Antibody variants against a Nocardia DUF732 domain-containing protein

The target is a DUF732 domain-containing protein from Nocardia, and the sequence used here may be only one domain of it.

Target sequence: EAPERPQPVPTEAVPPADTSGLSAKDKRFLDELAKQGITPSTPDIALSIGAYVCQGTAAGASDQDLMTFVNAMAGSDPSFDPSKMPVEKAGQIYITTARATYCQ

The site is largely helical. The binder is an antibody Fv with a heavy and a light chain, and numbering runs sequentially along each chain.

Starting design: VH: QVQLQQSGAELVKPGASVKLSCKASGYTSTSDIVNWVRQRPEQGLEWIGWIAFGKSKTQYNEKFKGKATLTTDTSSSTAYMQLSRLTSEDSAVYFCARDFFGLNEFYWGQGTLVTVSA VL: DIVMTQSPATLSVTPGDRVSLSCRASQSVGMLLHWYQQKSHESPRLLIKYMAFRDSGIPSRFSGSGSGSDFTLSINSVEPEDVGVYYCQNVFQYPFTFGAGTKLELK

Backbone model:
């Protein structure tokens, strides 16, 4: 044993945050969605929509094309309640929020 | 219907370069993306990258940086892929695939066989 | 890179069988998964996009399901014309990796 020699802290057997799998950017996107009234049933749904928006935007897809599938994906979420928010509004929030946070 | 016409088969020696072409029918726009995919014998499909007409935007699979170079000629609606310093591992069918909306919904050309043989 | 693992490698079937093909991602891809069919001597054909949405002209016997990292392509009554190789593809993040494919063949 070498008490005066610096020793690294043991690596954890389980990777930290593997159950969340979320980067700081992911969390910022989810937090902003929540502020806008969107609470997806799982983060995976929102991150999938975010990735779709960012990839389509980078490739030059129109807002109309993005809205069609964003609305379909957002409306398919079991936690989505159309009585509280029209799906078209949710889709626009996803697009605007992803561009401001997740796509940066 | 949109069609992609790819250039003919290539038989080349190791160390050579080839330039493959993929001509899209009709027109180009900022929503016109051409993806390239490799299918090797006994292997599956490997995404190489994409290039957008009109904006000179590209995205590459890191594995193919330095191997593949994507360009376009907007006036002829043709996308190109140059493959450099070929080895036998590069023998494959190379597909182009059109993605009209940039949403990664691929509609494929007929493929070009590249055979690298000493 | 996200690794897409398909199973089984080969599936031998009789027309009329209901079959399921598995695709597993090494990390979550959400709903951003496509399925392609490639018949012998043909280019791949987009079959199912975004996990569950059939592309135009795809017969209703094909359906997709799953969530996150575990995906299934189902054919509820196989036709002889369905022979070929089926590939799943990650479209969640670059590079857009494919599985190794499942070969569907007749007994």
């Amino acid at each position: 044993e070498a008490p005066e020699r610096p020793q690294p802290v043991p690596t954890e057997a389980v990777p930290p945050a593997d159950t969340s799998g979320l980067s700081a950017k992911d969390k910022r996107f989810l937090d902003e969605l929540a502020k806008q009234g969107i609470t997806p049933s799982t983060p995976d749904i929102a991150l999938s929509i975010g990735a779709y928006v960012c990839q389509g935007t980078a490739a030059g897809a129109s807002d109309q094309d993005l809205m069609t599938f964003v609305n379909a994906m957002a409306g398919s979420d079991p936690s989505f309640d159309p009585s509280k928010m029209p799906v078209e509004k949710a889709g626009q929030i996803y697009i605007t929020t992803a561009r401001a946070t997740y796509c940066q | 219907q949109v069609q992609l016409q790819q250039s003919g088969a290539e038989l080349v020696k190791p160390g050579a370069s080839v330039k493959l072409s993929c001509k899209a029918s009709g027109y180009t726009s900022t929503s016109d993306i051409v993806n390239w995919v490799r299918q090797r014998p006994e292997q599956g499909l490997e995404w190489i990258g994409w290039i957008a007409f009109g904006k000179s935007k590209t995205q590459y699979n890191e594995k193919f940086k330095g191997k593949a170079t994507l360009t376009t000629d907007t006036s002829s609606s043709t996308a190109y892929m140059q493959l450099s310093r070929l080895t036998s591992e590069d023998s494959a069918v190379y597909f182009c695939a059109r993605d009209f909306f940039g949403l990664n919904e691929f509609y494929w050309g007929q493929g070009t066989l590249v055979t690298v043989s000493a | 890179d996200i690794v897409m693992t398909q199973s089984p490698a080969t599936l031998s079937v009789t027309p009329g069988d209901r079959v399921s093909l598995s695709c597993r991602a090494s990390q979550s891809v959400g709903m951003l998964l496509h399925w392609y069919q490639q018949k012998s001597h043909e280019s791949p054909r987009l079959l199912i996009k975004y996990m569950a949405f059939r592309d135009s002209g795809i017969p209703s016997r094909f359906s997709g399901s799953g969530s996150g990292s575990d995906f299934t392509l189902s054919i509820n009554s196989v036709e002889p014309e369905d022979v070929g190789v089926y590939y799943c593809q990650n479209v969640f993040q670059y590079p857009f990796t494919f599985g190794a494919g499942t070969k569907l063949e007749l007994k």

At the start, the light chain meets the target along Asp44, Ser48, Ala51, Tyr52 and Gln55, and again at Phe69, Ala72 and Met73. The heavy chain shares target Tyr52 and Gln55 and reaches Ala58, Ala59 and Asp65. All structures here are models, and all effects on binding are computed from them rather than measured. The starting design serves as the first running best.

The first variant changes heavy Phe101 to Tyr, light Leu32 to Met and light Ala52 to Phe, and predicted affinity rises sharply. In CDR-H3, the phenylalanine rested on target Asp65, whereas the tyrosine lies against target Tyr52, Gly56 and Leu66. The methionine in CDR-L1 keeps the leucine's contacts with target Ser48, Ala51 and Tyr52. Light Phe52 in CDR-L2 reaches target Ser76, where alanine had no steady partner. Broader aromatic packing may explain the gain, but the pose also shifts and no single change can be credited. This variant becomes the running best.

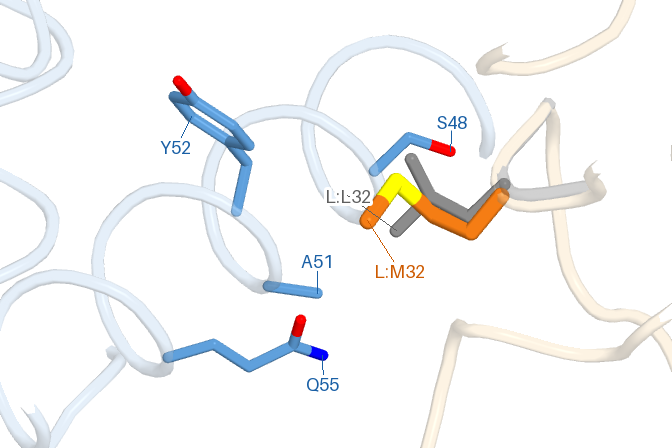
Light Leu32 to Met beside target Ser48, Ala51, Tyr52 and Gln55, with the old binder laid onto the new pose, the old side chain gray, the new one orange and the target's residues blue. Dashes in these pictures mark polar contacts in a single prediction; the text goes by what most predictions agree on, which may be fewer bonds.

Heavy Gly102 to Glu with light Gly30 to Leu gives a large increase in predicted affinity. Light Gly30 in CDR-L1 only grazed target Asp44 and Ser48, and the leucine adds a nonpolar side chain against target Leu47 and Ser48, a plausible source of the gain. Heavy Glu102 in CDR-H3 sits near the like charge of target Asp65, so its contacts suggest no benefit. The pose shifts again, and light Ser28 loses its hydrogen bond to target Asp44. Both changes are carried into the running best.

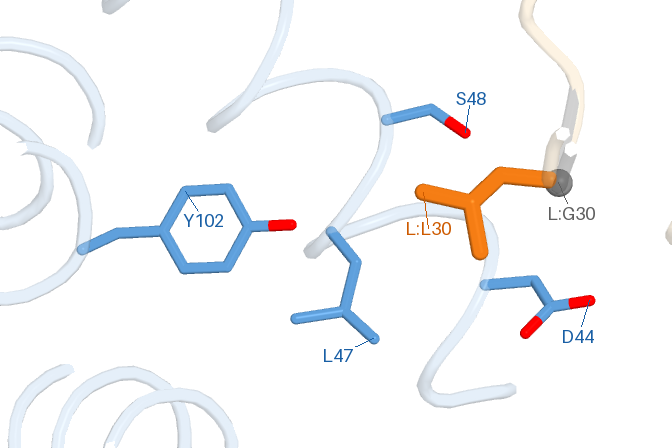
Light Gly30 to Leu near target Asp44, Leu47, Ser48 and Tyr102, with the old binder laid onto the new pose.

With heavy Glu102 to Asp and light Met31 to Leu, predicted affinity is about unchanged. The shorter acid scarcely reaches target Asp65. In CDR-L1, the leucine keeps the methionine's packing on target Ile45 and its backbone hydrogen bond to target Ser48, a bond that needs no particular side chain. Neither change is kept.

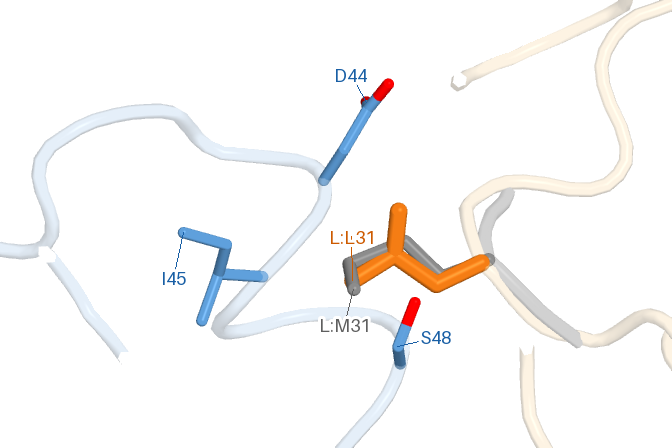
Light Met31 to Leu with target Asp44, Ile45 and Ser48.

Changing heavy Gly54 to Arg and heavy Asn104 to Ile is computed to be neutral. The arginine brings a previously idle CDR-H2 position against target Gly60. The isoleucine in CDR-H3 touches target Thr68 as well as Phe69, which the asparagine already met. The added contact brings no evident gain, and the running best stands.

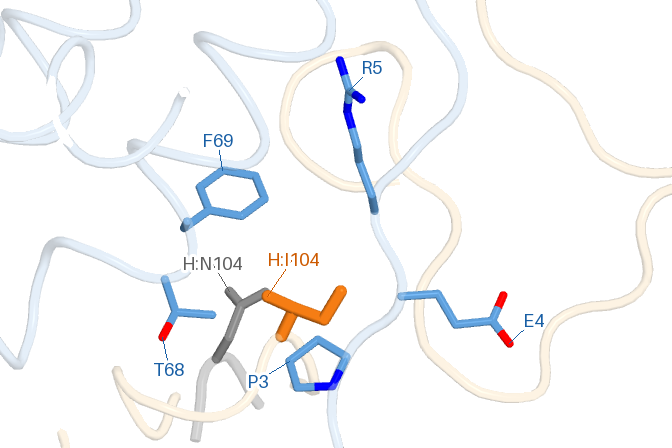
Heavy Asn104 to Ile with target Pro3, Glu4, Arg5, Thr68 and Phe69.

The next variant takes heavy Lys55 to Asn and light Met32 to Leu, and predicted affinity holds level. In CDR-H2, packing on target Gly60 gives way to a hydrogen bond with the backbone of target Ala58. Leucine covers target Ser48 and Ala51 as methionine does, suggesting that either medium-sized nonpolar side chain suits this spot. The variant is set aside.

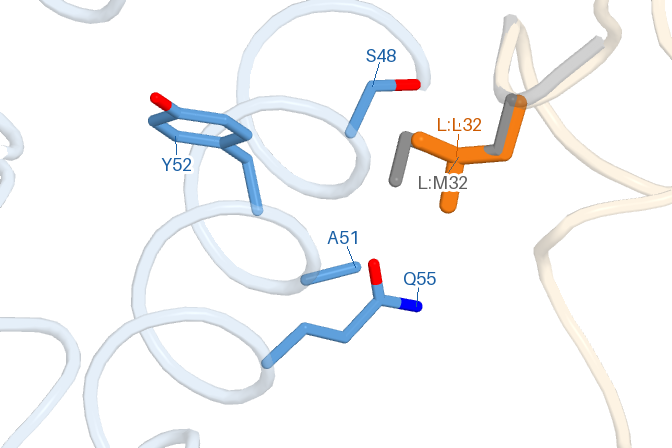
Light Met32 to Leu with target Ser48, Ala51, Tyr52 and Gln55.

For heavy Ser31 to Lys together with heavy Tyr101 to Ala, predicted affinity stays about the same. The lysine in CDR-H1 turns a hydrogen bond with target Asp65 into a salt bridge. The alanine gives up the tyrosine's broad contact with target Tyr52, Gly56, Ala61, Asp65 and Leu66, only brushing Asp65. The salt bridge may offset that loss, or the ring may matter less than its contacts suggest. The running best is retained.

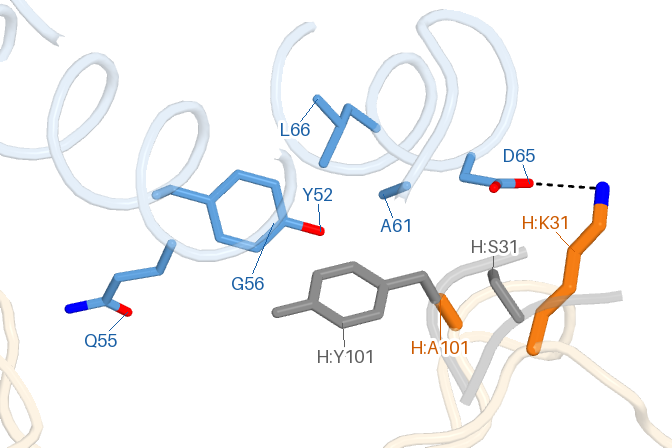
Heavy Tyr101 to Ala and heavy Ser31 to Lys with target Tyr52, Gln55, Gly56, Ala61, Asp65 and Leu66.

Pairing heavy Ser31 to Lys with light Leu30 to Ser is also computed to be neutral. The salt bridge to target Asp65 forms again, while the small polar serine leaves target Leu47 and Ser48 for Asp44. The pose shifts, and light Val91 loses its backbone hydrogen bond to target Gln55. Gains and losses may cancel, but the leucine is evidently not indispensable in this combination. Nothing is carried forward.

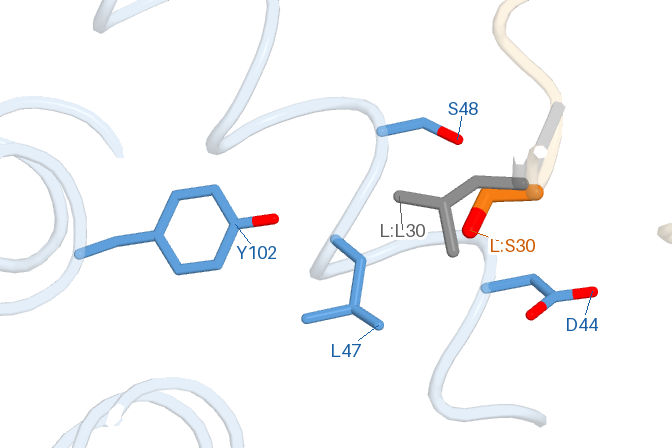
Light Leu30 to Ser with target Asp44, Leu47, Ser48 and Tyr102.

Heavy Ala52 to Lys, heavy Lys55 to Tyr and heavy Asn104 to Pro together make predicted affinity fall steeply. The original residues lay against target Ala59, Gly60 and Phe69, respectively, but the variant cannot be placed reliably, so its contacts are unknown. Lysine may not fit the alanine's space in CDR-H2, or proline may distort CDR-H3. The variant is dropped.

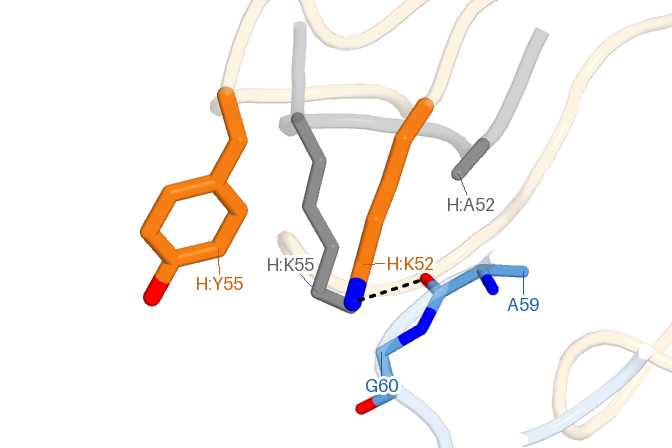
Heavy Ala52 to Lys and heavy Lys55 to Tyr, with target Ala59 and Gly60.

Combining heavy Ala52 to Ser, light Met31 to Leu and light Tyr50 to Arg is computed to be strongly unfavorable. Again no dependable pose emerges. Light Leu31 was tolerated earlier, which points toward the other changes. Arginine puts a charge where the CDR-L2 tyrosine met the rings of target Tyr52 and Phe69, and serine adds polarity where the heavy chain met target Ala59. The running best stays.

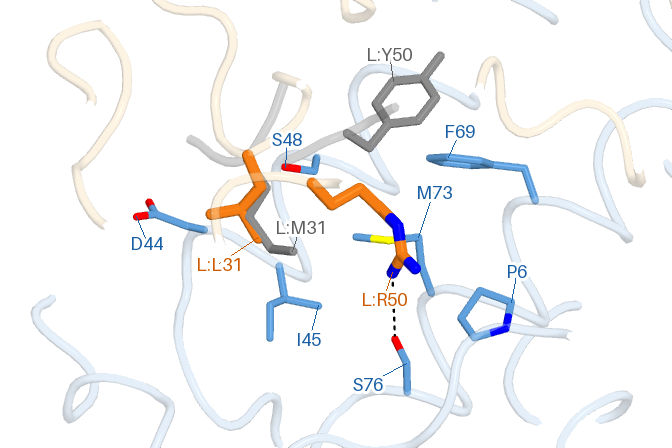
Light Met31 to Leu and light Tyr50 to Arg, with target Pro6, Asp44, Ile45, Ser48, Phe69, Met73 and Ser76.

Predicted affinity barely moves with heavy Ser31 to Arg, light Tyr50 to His and light Ser56 to Asn. Arginine replaces the hydrogen bond to target Asp65 with a salt bridge, and light position 56 in CDR-L2 has no steady contact before or after. Histidine preserves the packing on target Tyr52 and Phe69, so a smaller aromatic ring seems able to stand in for tyrosine. These changes are not adopted.

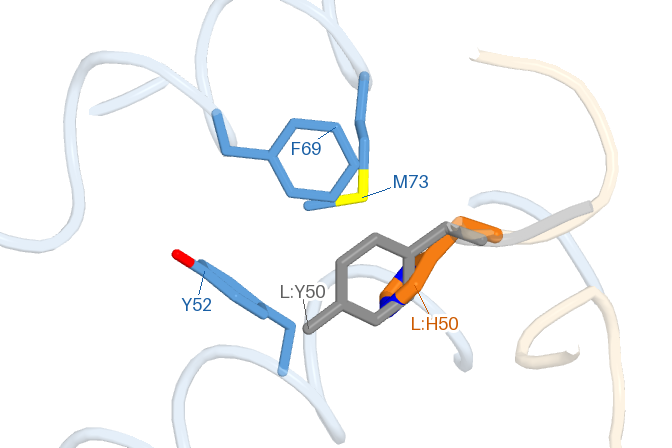
Light Tyr50 to His with target Tyr52, Phe69 and Met73.

When heavy Tyr101 goes to Trp, heavy Glu102 to Leu and light Met32 to Ser, predicted affinity decreases. The tryptophan gains target Ala59 but loses Tyr52 and Leu66. The leucine trades the like-charge approach to target Asp65 for contact with Gln64. The serine hardly touches target Ser48 and no longer covers Ala51. Thinner nonpolar packing could account for the decrease, and the variant is not kept.

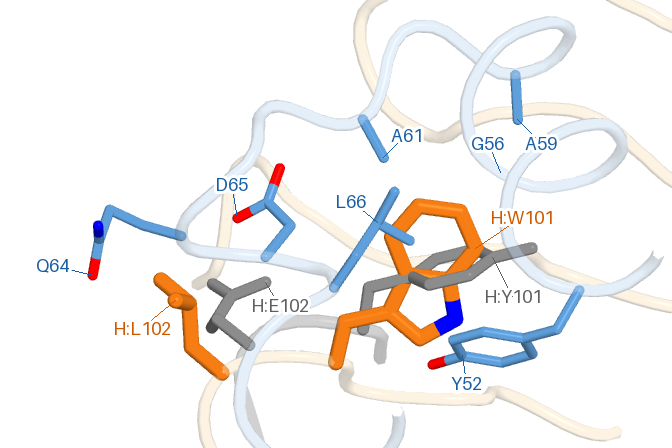
Heavy Tyr101 to Trp and heavy Glu102 to Leu with target Tyr52, Gly56, Ala59, Ala61, Gln64, Asp65 and Leu66.

A variant with heavy Asn104 to Phe, light Met31 to Leu and light Phe92 to Leu leaves predicted affinity essentially where it was. Heavy Phe104 adds target Thr68 to its contact with Phe69, and light Leu31 spreads from target Ile45 onto Asp44, Ser48 and Met73. In CDR-L3, light Leu92 loses the packing on target Ala51 but keeps the backbone hydrogen bond to Gln55. These positions appear to accept several side chains, and the running best is unchanged.

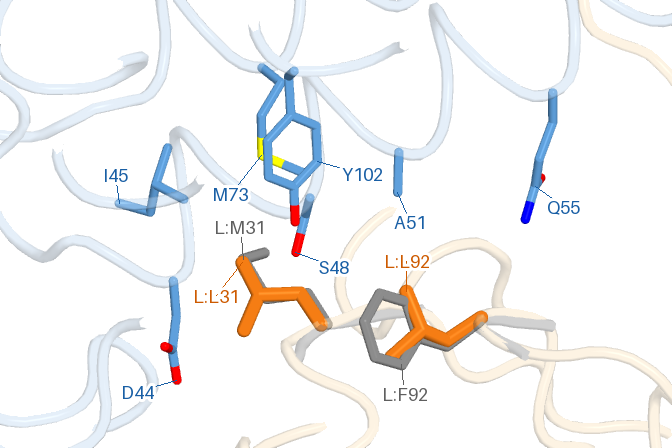
Light Met31 to Leu and light Phe92 to Leu with target Asp44, Ile45, Ser48, Ala51, Gln55, Met73 and Tyr102.

Light Leu30 to Glu with light Tyr50 to Asp is computed to be unfavorable. The glutamate still touches target Leu47 but loses Ser48 and brings its negative charge close to Asp44. The aspartate keeps target Phe69 and loses Tyr52. Charge repulsion and the missing ring are both plausible causes, and neither change is retained.

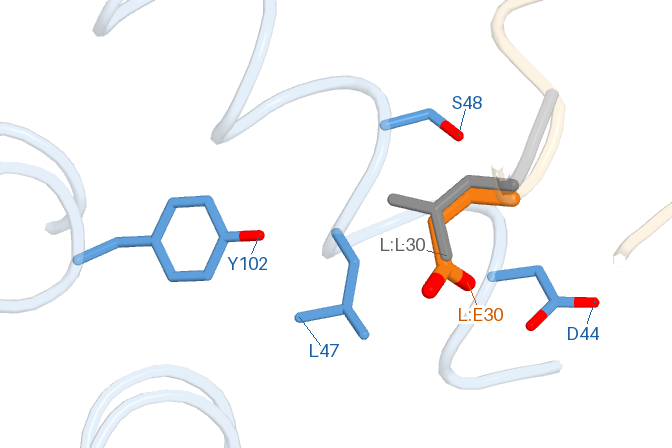
Light Leu30 to Glu with target Asp44, Leu47, Ser48 and Tyr102.

With heavy Tyr101 to Phe, light Met32 to Glu and light Phe52 to Asp, predicted affinity falls a long way. Heavy Phe101 picks up target Gln55 and Ala59 but leaves Asp65 and Leu66. Light Glu32 hydrogen bonds to target Ser48 and loses Ala51. Light Phe52, which in the running best lies along target Pro8, Val9 and Pro10, gives way to an aspartate touching only Pro6. Acids probably suit these largely nonpolar surfaces poorly, since they are costly to take out of water. The variant is discarded.

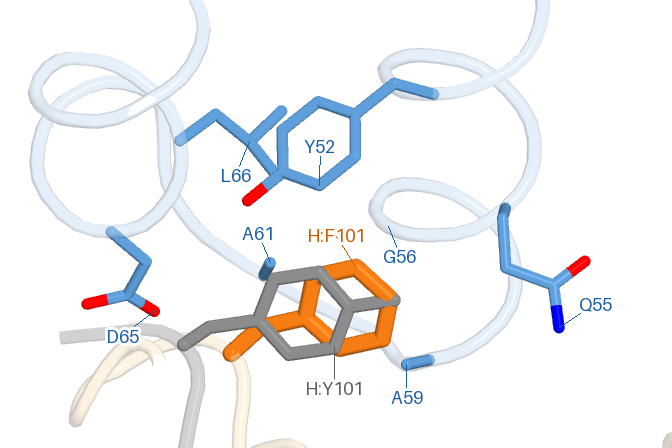
Heavy Tyr101 to Phe with target Tyr52, Gln55, Gly56, Ala59, Ala61, Asp65 and Leu66.

Heavy Tyr101 to Phe, heavy Glu102 to Leu and light Tyr50 to Gly bring a decrease in predicted affinity. Both new heavy residues make backbone hydrogen bonds to target Tyr52, and the leucine packs on target Ala61 and Asp65 with no charge conflict. However, the phenylalanine again misses target Leu66, and the glycine loses target Tyr52 and only grazes Phe69. The lost light-chain ring may outweigh the new bonds. The running best remains.

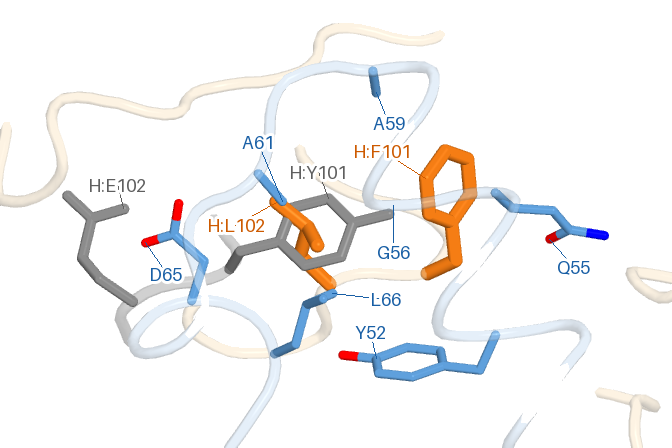
Heavy Tyr101 to Phe and heavy Glu102 to Leu with target Tyr52, Gln55, Gly56, Ala59, Ala61, Asp65 and Leu66, the old binder laid onto the new pose.

Changing heavy Ser31 to Lys and light Tyr50 to Trp causes a large fall in predicted affinity. The lysine forms its salt bridge to target Asp65, and the tryptophan keeps target Tyr52 and Phe69 while adding Ser48, so the contacts do not explain the result. Because heavy Lys31 also appears in neutral variants, the bulkier ring is the likelier cause. Neither change is kept.

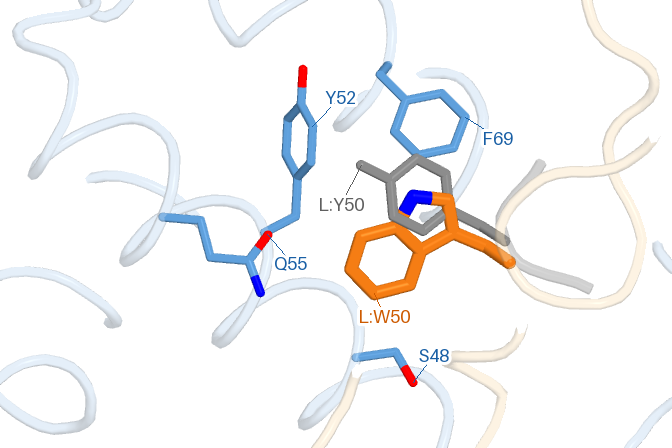
Light Tyr50 to Trp with target Ser48, Tyr52, Gln55 and Phe69.

Light Leu30 to Trp with light Phe96 to Tyr is computed to be highly unfavorable. The tryptophan leaves target Leu47 and lies against Ile45, Ser48 and Asp77. In CDR-L3, the tyrosine hydrogen bonds to target Gln55, which the phenylalanine only skimmed. The pose shifts, and the heavy chain loses its Ser31 hydrogen bond to target Asp65, its Ala52 contact with target Ala59 and its Asn104 contact with target Phe69. The large ring may be displacing the binder, though the changes are not tested separately. The variant is set aside.

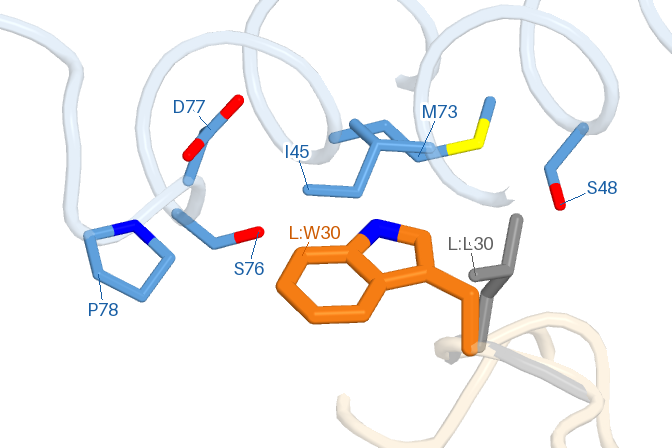
Light Leu30 to Trp with target Ile45, Ser48, Met73, Ser76, Asp77 and Pro78, the old binder laid onto the new pose.

The best design overall is the second variant, which carries heavy Tyr101 and Glu102 with light Leu30, Met32 and Phe52. Its predicted affinity is far above that of the start, and its interface is modelled with confidence.

Final design: VH: QVQLQQSGAELVKPGASVKLSCKASGYTSTSDIVNWVRQRPEQGLEWIGWIAFGKSKTQYNEKFKGKATLTTDTSSSTAYMQLSRLTSEDSAVYFCARDFYELNEFYWGQGTLVTVSA VL: DIVMTQSPATLSVTPGDRVSLSCRASQSVLMMLHWYQQKSHESPRLLIKYMFFRDSGIPSRFSGSGSGSDFTLSINSVEPEDVGVYYCQNVFQYPFTFGAGTKLELK

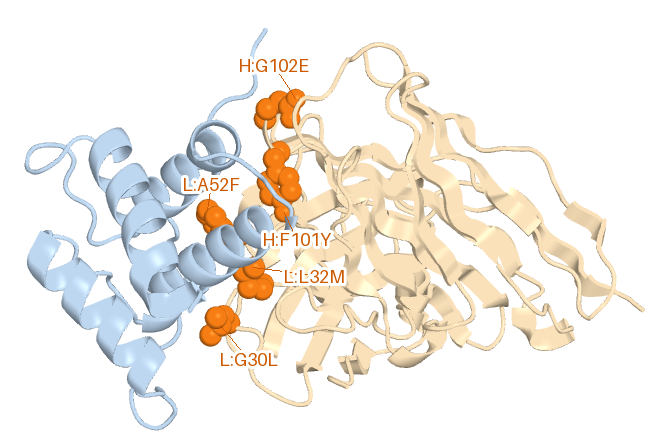
The whole final complex, with the target pale blue, the binder pale orange and the side chains that differ from the start as orange spheres.

The predictions favor nonpolar and aromatic cover over this site, although every preference is inferred from combined changes. At light position 50, against target Tyr52 and Phe69, they favor a single aromatic ring, Tyr or His. They favor Leu at light 30 against target Leu47 and Ser48, with Ser tolerated in one combination, and Met or Leu at light 32 over target Ser48 and Ala51. Light Phe52 suits the target's Pro8 to Pro10 stretch, and light Phe53 covers target Phe69, Ala72, Met73 and Ser76. At heavy 101, Tyr is the best-supported choice for spanning target Tyr52 to Leu66, although Ala is tolerated alongside heavy Lys31.

The polar links to preserve run from the backbones of light 31 to target Ser48 and light 91 and 92 to target Gln55. Heavy 31 can meet target Asp65 with Ser, Lys or Arg, with no demonstrated advantage for the salt bridge. The predictions argue against acids at light 30, 32, 50 and 52, Trp at light 30 or 50, and Gly or Arg at light 50. They also give no reason to replace heavy Ala52 against target Ala59, or to swap heavy Glu102 for Leu despite its closeness to target Asp65.